# A minibinder against a bacterial MoaD/ThiS family protein

The target was a bacterial MoaD/ThiS family protein: MAVVEFLGDLRKAAGRSTLDLEAGSVSGLLAALGNAISVQFASLLFNDGALQPDVEVLVNGRNIEFLQGLETDLGPTDRVTIFYSGVRGFPGG

The starting binder was: SRRRKRRLTRRLVVQQARADMGRPPSDSDADNLAELIVNALAAGATTPVEVLDAIVTGEGTRAQKAAFRRLSKNGLNFTALFQAVKKALQ

This is the structural model for those sequences.
Amino acid sequence: MAVVEFLGDLRKAAGRSTLDLEAGSVSGLLAALGNAISVQFASLLFNDGALQPDVEVLVNGRNIEFLQGLETDLGPTDRVTIFYSGVRGFPGG
Amino acid sequence: SRRRKRRLTRRLVVQQARADMGRPPSDSDADNLAELIVNALAAGATTPVEVLDAIVTGEGTRAQKAAFRRLSKNGLNFTALFQAVKKALQ
């Protein structure tokens, strides 16, 4: 099972810091969050196959935009880190 | 010392950016991320996820947070970087 790590405000929204999930891809992992936490929580992260604008997803420390995006394959030792990029509820500079 | 830690951390940010992004970061991005990392370590972070969480939740300046976001979006591997920093500062 991959380990999902929630940081900052997403940790608060998830109600936990980590979660172990069985998933073969980032998209499958994000979809599984609807059952594991709630549909409402999963919708904070993605909608219609796309990440919400300020959500960042790292696999083993690297942004999935430099891997295969939502189709990035996951294995049992992978760590997936999810957070807002720091601009939600904060005026741009 | 704090200054030595920041200087070493900055060098590792540049090295990691060259490895991951194919180019160095800007001087300001390198300085700003190095400051965030050293502040996280000073606050007690010891693992890559703890450093990331401290950066995401901490009281960094807008410029520091923008550097973090820009380097993330450009492909910097934060786990590899933080592991290298931890090893170098032992």
């Amino acid at each position: 099972m991959a380990v999902v790590e929630f940081l900052g405000d997403l940790r608060k929204a998830a109600g936990r810091s980590t979660l172990d999930l069985e998933a073969g891809s980032v998209s499958g992992l994000l979809a599984a969050l609807g059952n594991a936490i709630s549909v409402q929580f999963a919708s904070l992260l993605f909608n219609d196959g796309a990440l919400q604008p300020d959500v960042e997803v790292l696999v083993n420390g690297r942004n999935i935009e430099f891997l295969q995006g939502l189709e990035t394959d996951l294995g049992p030792t992978d760590r997936v880190t999810i957070f807002y990029s720091g601009v939600r509820g904060f005026p741009g500079g | 010392s704090r200054r030595r830690k920041r200087r070493l951390t900055r060098r590792l940010v540049v090295q990691q950016a060259r490895a991951d992004m194919g180019r160095p970061p800007s001087d300001s991005d390198a300085d700003n991320l190095a400051e965030l990392i050293v502040n996280a370590l000073a606050a007690g972070a010891t693992t890559p996820v703890e450093v990331l969480d401290a950066i995401v939740t901490g009281e960094g300046t807008r410029a520091q947070k923008a550097a973090f976001r820009r380097l993330s979006k450009n492909g910097l591997n934060f786990t590899a970087l933080f592991q290298a920093v931890k090893k170098a500062l032992q």

All structures were predicted, and every effect on binding was computed from them rather than measured.

## Binder helices 3 and 4 and the adjoining loop

The first variant, p.Asp53Leu + p.Lys73Tyr, was a far poorer predicted binder than the starting design, which remained the incumbent. Binder Asp53 had packed against target Leu7, hydrogen-bonded to the Gly8 backbone and formed a salt bridge with Arg11. Binder Lys73 had rested on target Glu56 and paired with Glu65. Both charges were removed together, and the model could no longer place the binder reliably.

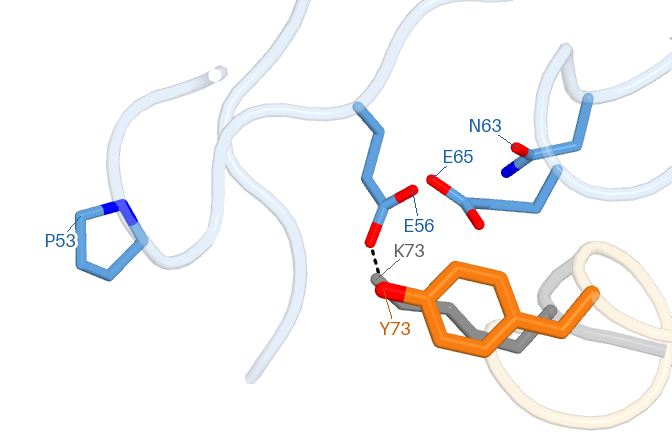
The p.Lys73Tyr site near target Pro53, Glu56, Asn63 and Glu65, with the old side chain gray, the new one orange and target residues blue. These views use one predicted model apiece and draw its polar contacts as dashes; a bond that most other predictions lack is treated as absent in the text.

With p.Asp53Tyr + p.Asn77Arg, computed binding went down sharply, again without a trustworthy pose. Tyrosine could not replace the carboxylate facing target Arg11. Binder Asn77 had only grazed target Asn60, Gly61 and Arg62, but an arginine there might have been repelled by that same Arg62.

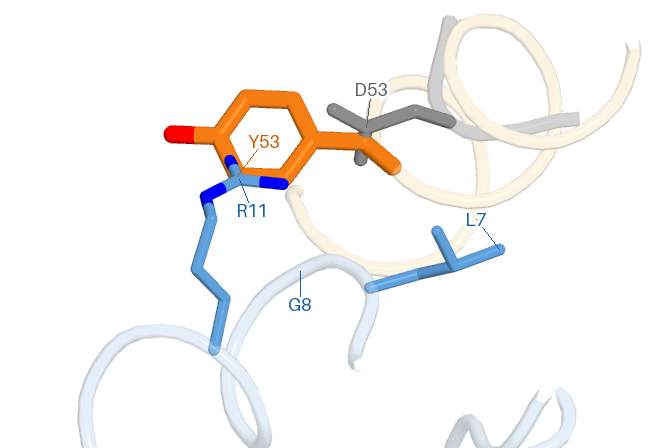
The p.Asp53Tyr site near target Leu7, Gly8 and Arg11, with the variant superposed on the earlier design's pose.

The pair p.Ser72Phe + p.Phe78Asp was predicted to impair binding severely. In binder helix 4, Ser72 had hydrogen-bonded to target Glu56 and Asn63, whereas phenylalanine merely packed against them and against Leu58 and Phe83. Binder Asp78, in helix 5, kept the main-chain hydrogen bond to target Gly61, while binder Asp20 lost its bond to target Arg62. The added packing probably did not repay the lost polar contacts.

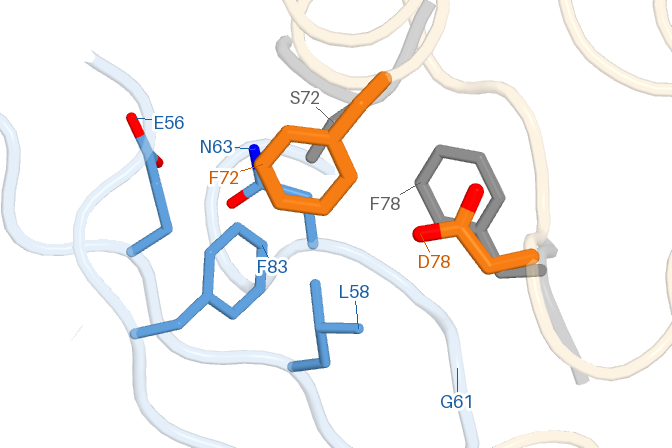
The p.Ser72Phe + p.Phe78Asp sites with target Glu56, Leu58, Gly61, Asn63 and Phe83.

Predicted affinity fell for p.Lys73Glu + p.Leu76Tyr. Reversing the charge at binder position 73 removed the salt bridge to target Glu65 and left only a glancing contact with Phe66. In the binder loop, Tyr76 hardly reached the target, much like the leucine before it. A new salt bridge from binder Asp20 to target Arg62 was not enough to compensate.

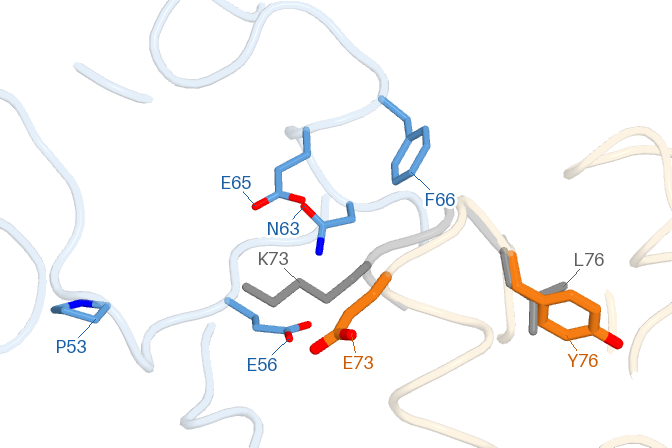
The p.Lys73Glu + p.Leu76Tyr sites with target Pro53, Glu56, Asn63, Glu65 and Phe66.

By the model, p.Ser72Asp + p.Phe78Leu was less likely to bind than the incumbent. Binder Asp72 still hydrogen-bonded to target Asn63, but put a negative charge beside Glu56, a former partner of the serine. Binder Leu78 preserved the backbone bond to target Gly61. Repulsion was a plausible cause, although loss of the aromatic ring could also have contributed.

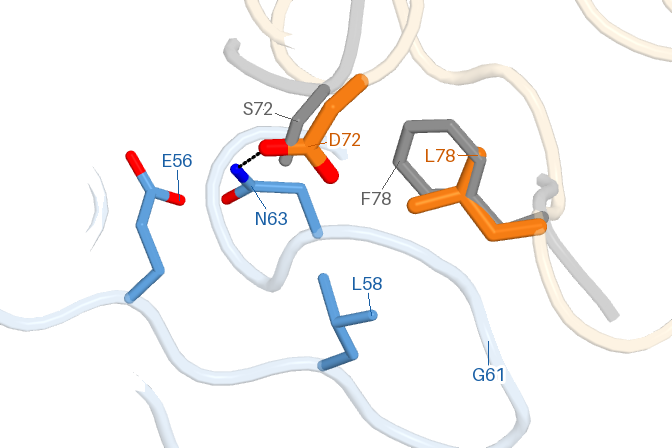
The p.Ser72Asp + p.Phe78Leu sites with target Glu56, Leu58, Gly61 and Asn63.

## Around target Leu7 and Phe83

Computed binding dropped steeply with p.Val56Pro + p.Arg62Gly. Binder Val56, in helix 3, had packed against target Leu7 and Phe83, and proline made no lasting contact. Binder position 62, in helix 4, had no stable target partner before or after. Proline and glycine both tend to destabilize helices, which might explain why neighboring contacts rearranged: binder Val49 and Leu52 settled against target Leu7 while Asp53 lost its packing there.

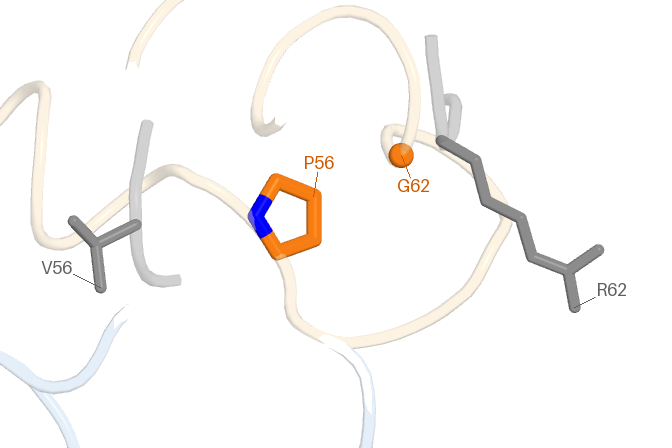
The p.Val56Pro + p.Arg62Gly sites, with the old binder superposed on the new pose and no target residue near enough to be drawn.

The variant p.Leu52Lys + p.Arg69Leu was a much poorer predicted binder. Binder Leu52 had lightly touched target Leu7, Leu58 and Thr81, a largely nonpolar patch ill suited to lysine. Binder Arg69 had packed on target Ser85 and hydrogen-bonded to its backbone, a bond no leucine side chain could make. No dependable pose emerged.

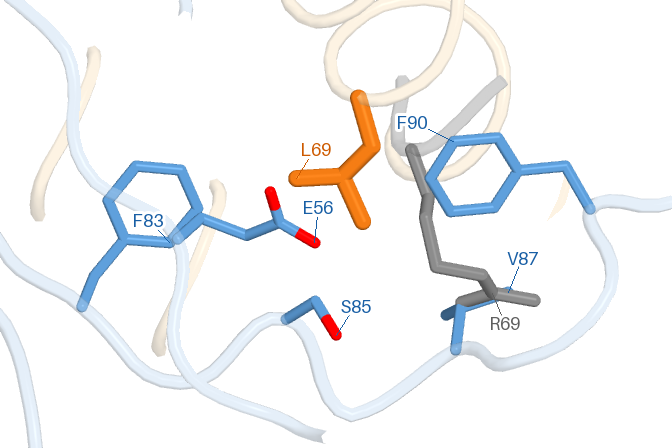
The p.Arg69Leu site near target Glu56, Phe83, Ser85, Val87 and Phe90.

For p.Leu52Asp + p.Phe78Asn, predicted affinity fell a long way. The contacts explained little: binder Asp52 still brushed target Leu7 and Leu58, and binder Asn78 retained the backbone bond to target Gly61. Replacing hydrophobic side chains with polar ones may have weakened the binder's core or imposed a desolvation cost.

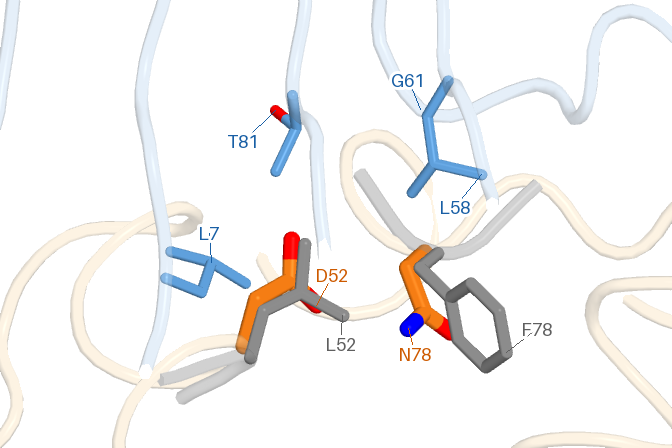
The p.Leu52Asp + p.Phe78Asn sites with target Leu7, Leu58, Gly61 and Thr81.

The model rated p.Leu52Ala + p.Phe68Met far less likely to bind. Alanine shortened the binder side chain facing target Leu7, Leu58 and Thr81, and methionine replaced a ring that had packed on target Phe83. Less nonpolar bulk over this patch might have been responsible, but the pose was too uncertain to tell.

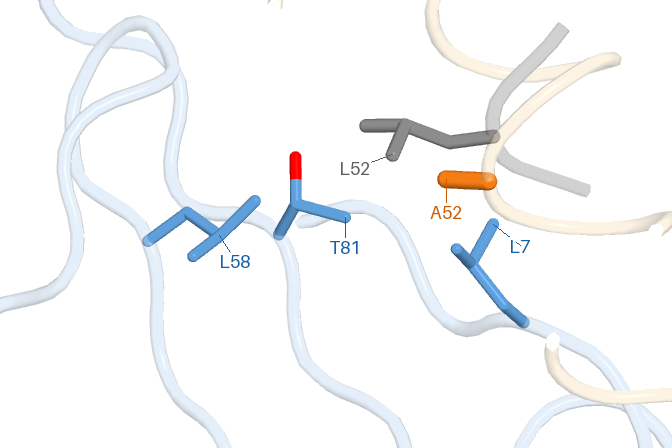
The p.Leu52Ala site near target Leu7, Leu58 and Thr81.

## Beside target Asn60 and Gly61

Computed binding was essentially unchanged by p.Thr9Val + p.Asn77Asp, so the incumbent stayed. Binder position 9, in helix 1, made no persistent target contact with either side chain. Binder Asp77, about the size of asparagine, still skimmed target Asn60 and Gly61, but formed no salt bridge with Arg62.

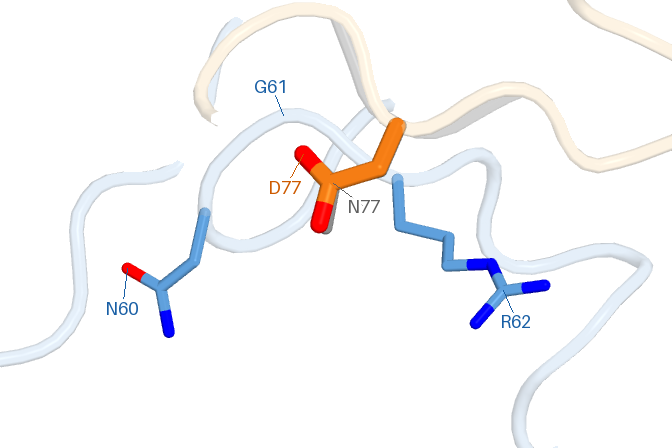
The p.Asn77Asp site near target Asn60, Gly61 and Arg62.

The combination p.Leu76Phe + p.Thr79Glu was predicted to impair binding. Binder Thr79 had hydrogen-bonded to the target Gly61 backbone, and glutamate exchanged that for packing on Asn60 and a salt bridge with target Arg79. Binder Phe76, like the earlier tyrosine, scarcely met the target. Either the ring or the lost hydrogen bond could have outweighed the new ion pair.

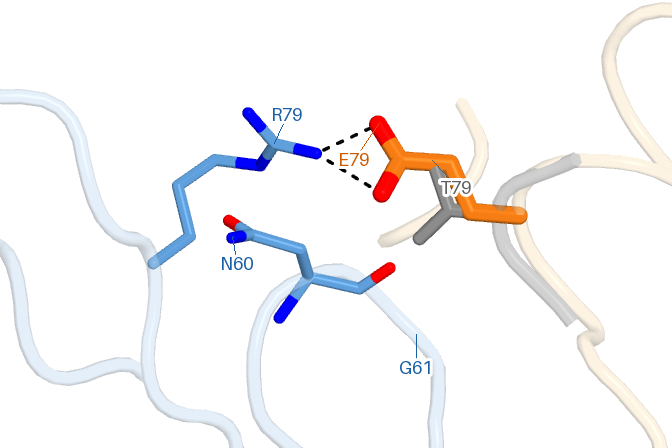
The p.Thr79Glu site with target Asn60, Gly61 and Arg79.

## From target Glu5 across to Phe66

The variant p.Val49Thr + p.Phe68Met was a better predicted binder and became the incumbent. In binder helix 3, Val49 had packed against target Glu5. Threonine, similar in shape, kept that packing and added a hydrogen bond to the acid. Binder Met68 only brushed target Phe83, while binder Arg69 gained a hydrogen bond to target Ser85. The new hydroxyl was an attractive explanation, though it was never tested alone. Methionine's acceptance here also cast suspicion on p.Leu52Ala in the earlier pair.

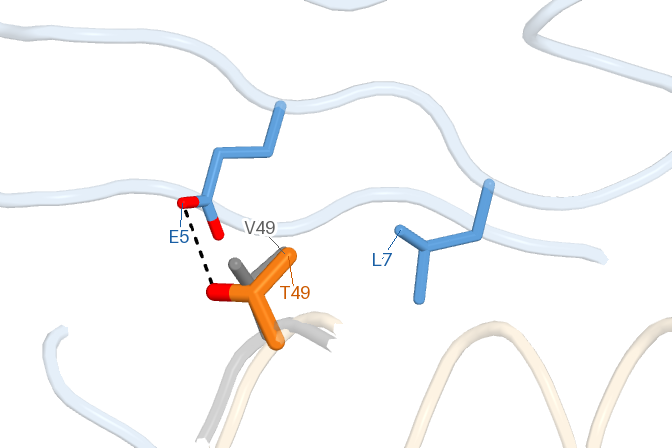
The p.Val49Thr site with target Glu5 and Leu7.

Predicted affinity rose again with p.Asn74Glu + p.Lys86Ile, and both substitutions were carried into a new incumbent. Binder Glu74, like the asparagine, only grazed target Phe66, and position 86 in helix 5 had no stable target contact before or after. Binder Leu52 gained packing on target Phe83, so the benefit may have been indirect, but the substituted residues' own contacts did not explain it.

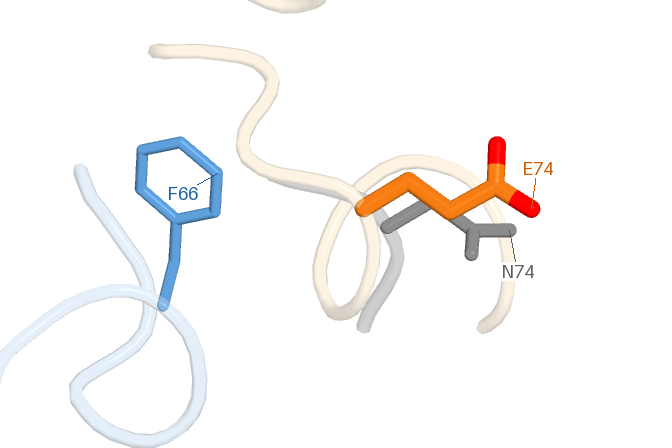
The p.Asn74Glu site near target Phe66.

On that background, p.Leu52Gln + p.Asn77His sent computed binding far down. Binder Gln52 packed on target Leu7 and Phe83 as leucine had, but brought a polar amide against them. Binder Asn77 had by now hydrogen-bonded to the target Asn60 backbone and packed on Gly61 and Arg62, and histidine kept all but the Gly61 contact. Every variant lacking Leu52 had fared much worse, suggesting a need for hydrophobic bulk there, although none had changed it alone.

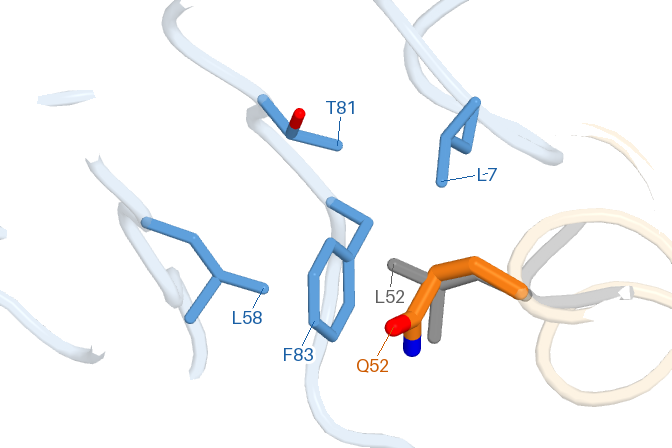
The p.Leu52Gln site with target Leu7, Leu58, Thr81 and Phe83.

With p.Asp53Glu + p.Lys73Gln, predicted affinity stayed about level and the incumbent was retained. Binder Glu53 lost the packing on target Leu7 but preserved the Gly8 hydrogen bond and Arg11 salt bridge, consistent with the carboxylate being what mattered. Binder Gln73 gave up the salt bridge to target Glu65, so that ion pair appeared dispensable here.

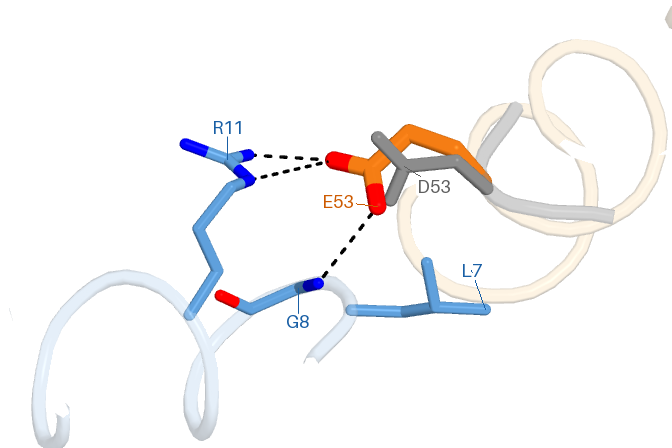
The p.Asp53Glu site with target Leu7, Gly8 and Arg11.

The variant p.Val56Ile + p.Glu74Lys was about as likely to bind as the incumbent, by the model, and was not adopted. Binder Ile56 still packed on target Phe83, though no longer on Leu7. Binder Lys74 remained in marginal contact with target Phe66, suggesting that charge at this position mattered little.

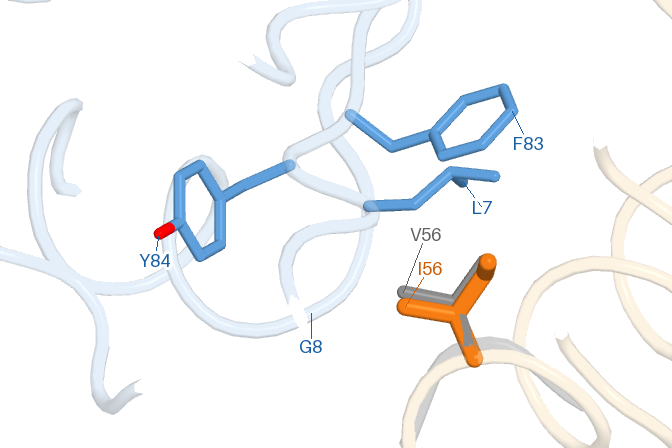
The p.Val56Ile site with target Leu7, Gly8, Phe83 and Tyr84.

## The interface as a whole

The best design carried p.Val49Thr + p.Phe68Met + p.Asn74Glu + p.Lys86Ile. It had a confidently modelled interface and was a far better predicted binder than the start.

Its sequence was: SRRRKRRLTRRLVVQQARADMGRPPSDSDADNLAELIVNALAAGATTPTEVLDAIVTGEGTRAQKAAMRRLSKEGLNFTALFQAVIKALQ

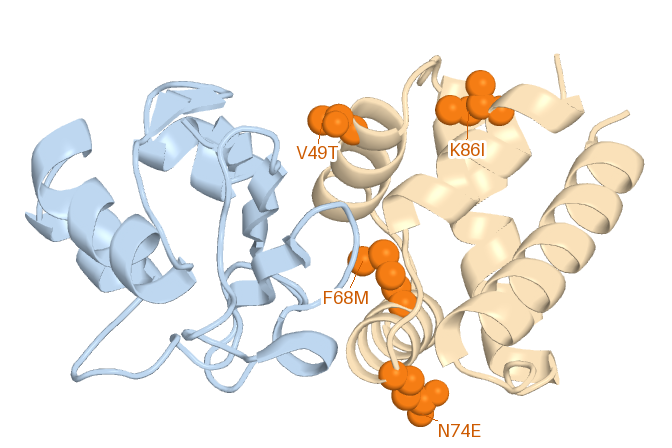
The final complex, with the target pale blue, the binder pale orange and side chains that differ from the start as orange spheres.

Bearing in mind that substitutions always came in pairs, the predictions favored a nonpolar patch with well-matched polar contacts around it. On binder helix 3, that meant leucine at 52 and valine or isoleucine at 56 over target Leu7 and Phe83, an acid at 53 for target Gly8 and Arg11, and threonine at 49 for target Glu5. On helix 4, they favored a small, neutral hydrogen-bonding residue at 72 for target Glu56 and Asn63, arginine at 69 for target Ser85, and lysine or glutamine at 73 near target Glu65. Binder Asp20, Gly75, Asn77 and Phe78 held target Asn60 to Arg62, largely through hydrogen bonds involving backbone atoms.

The predictions disfavored variants with a polar or very small residue at binder position 52, no acid at 53, proline or glycine introduced into the helices, an acid or ring at 72 or 73, an aromatic at 76, a larger residue at 77, or a replacement for Phe78.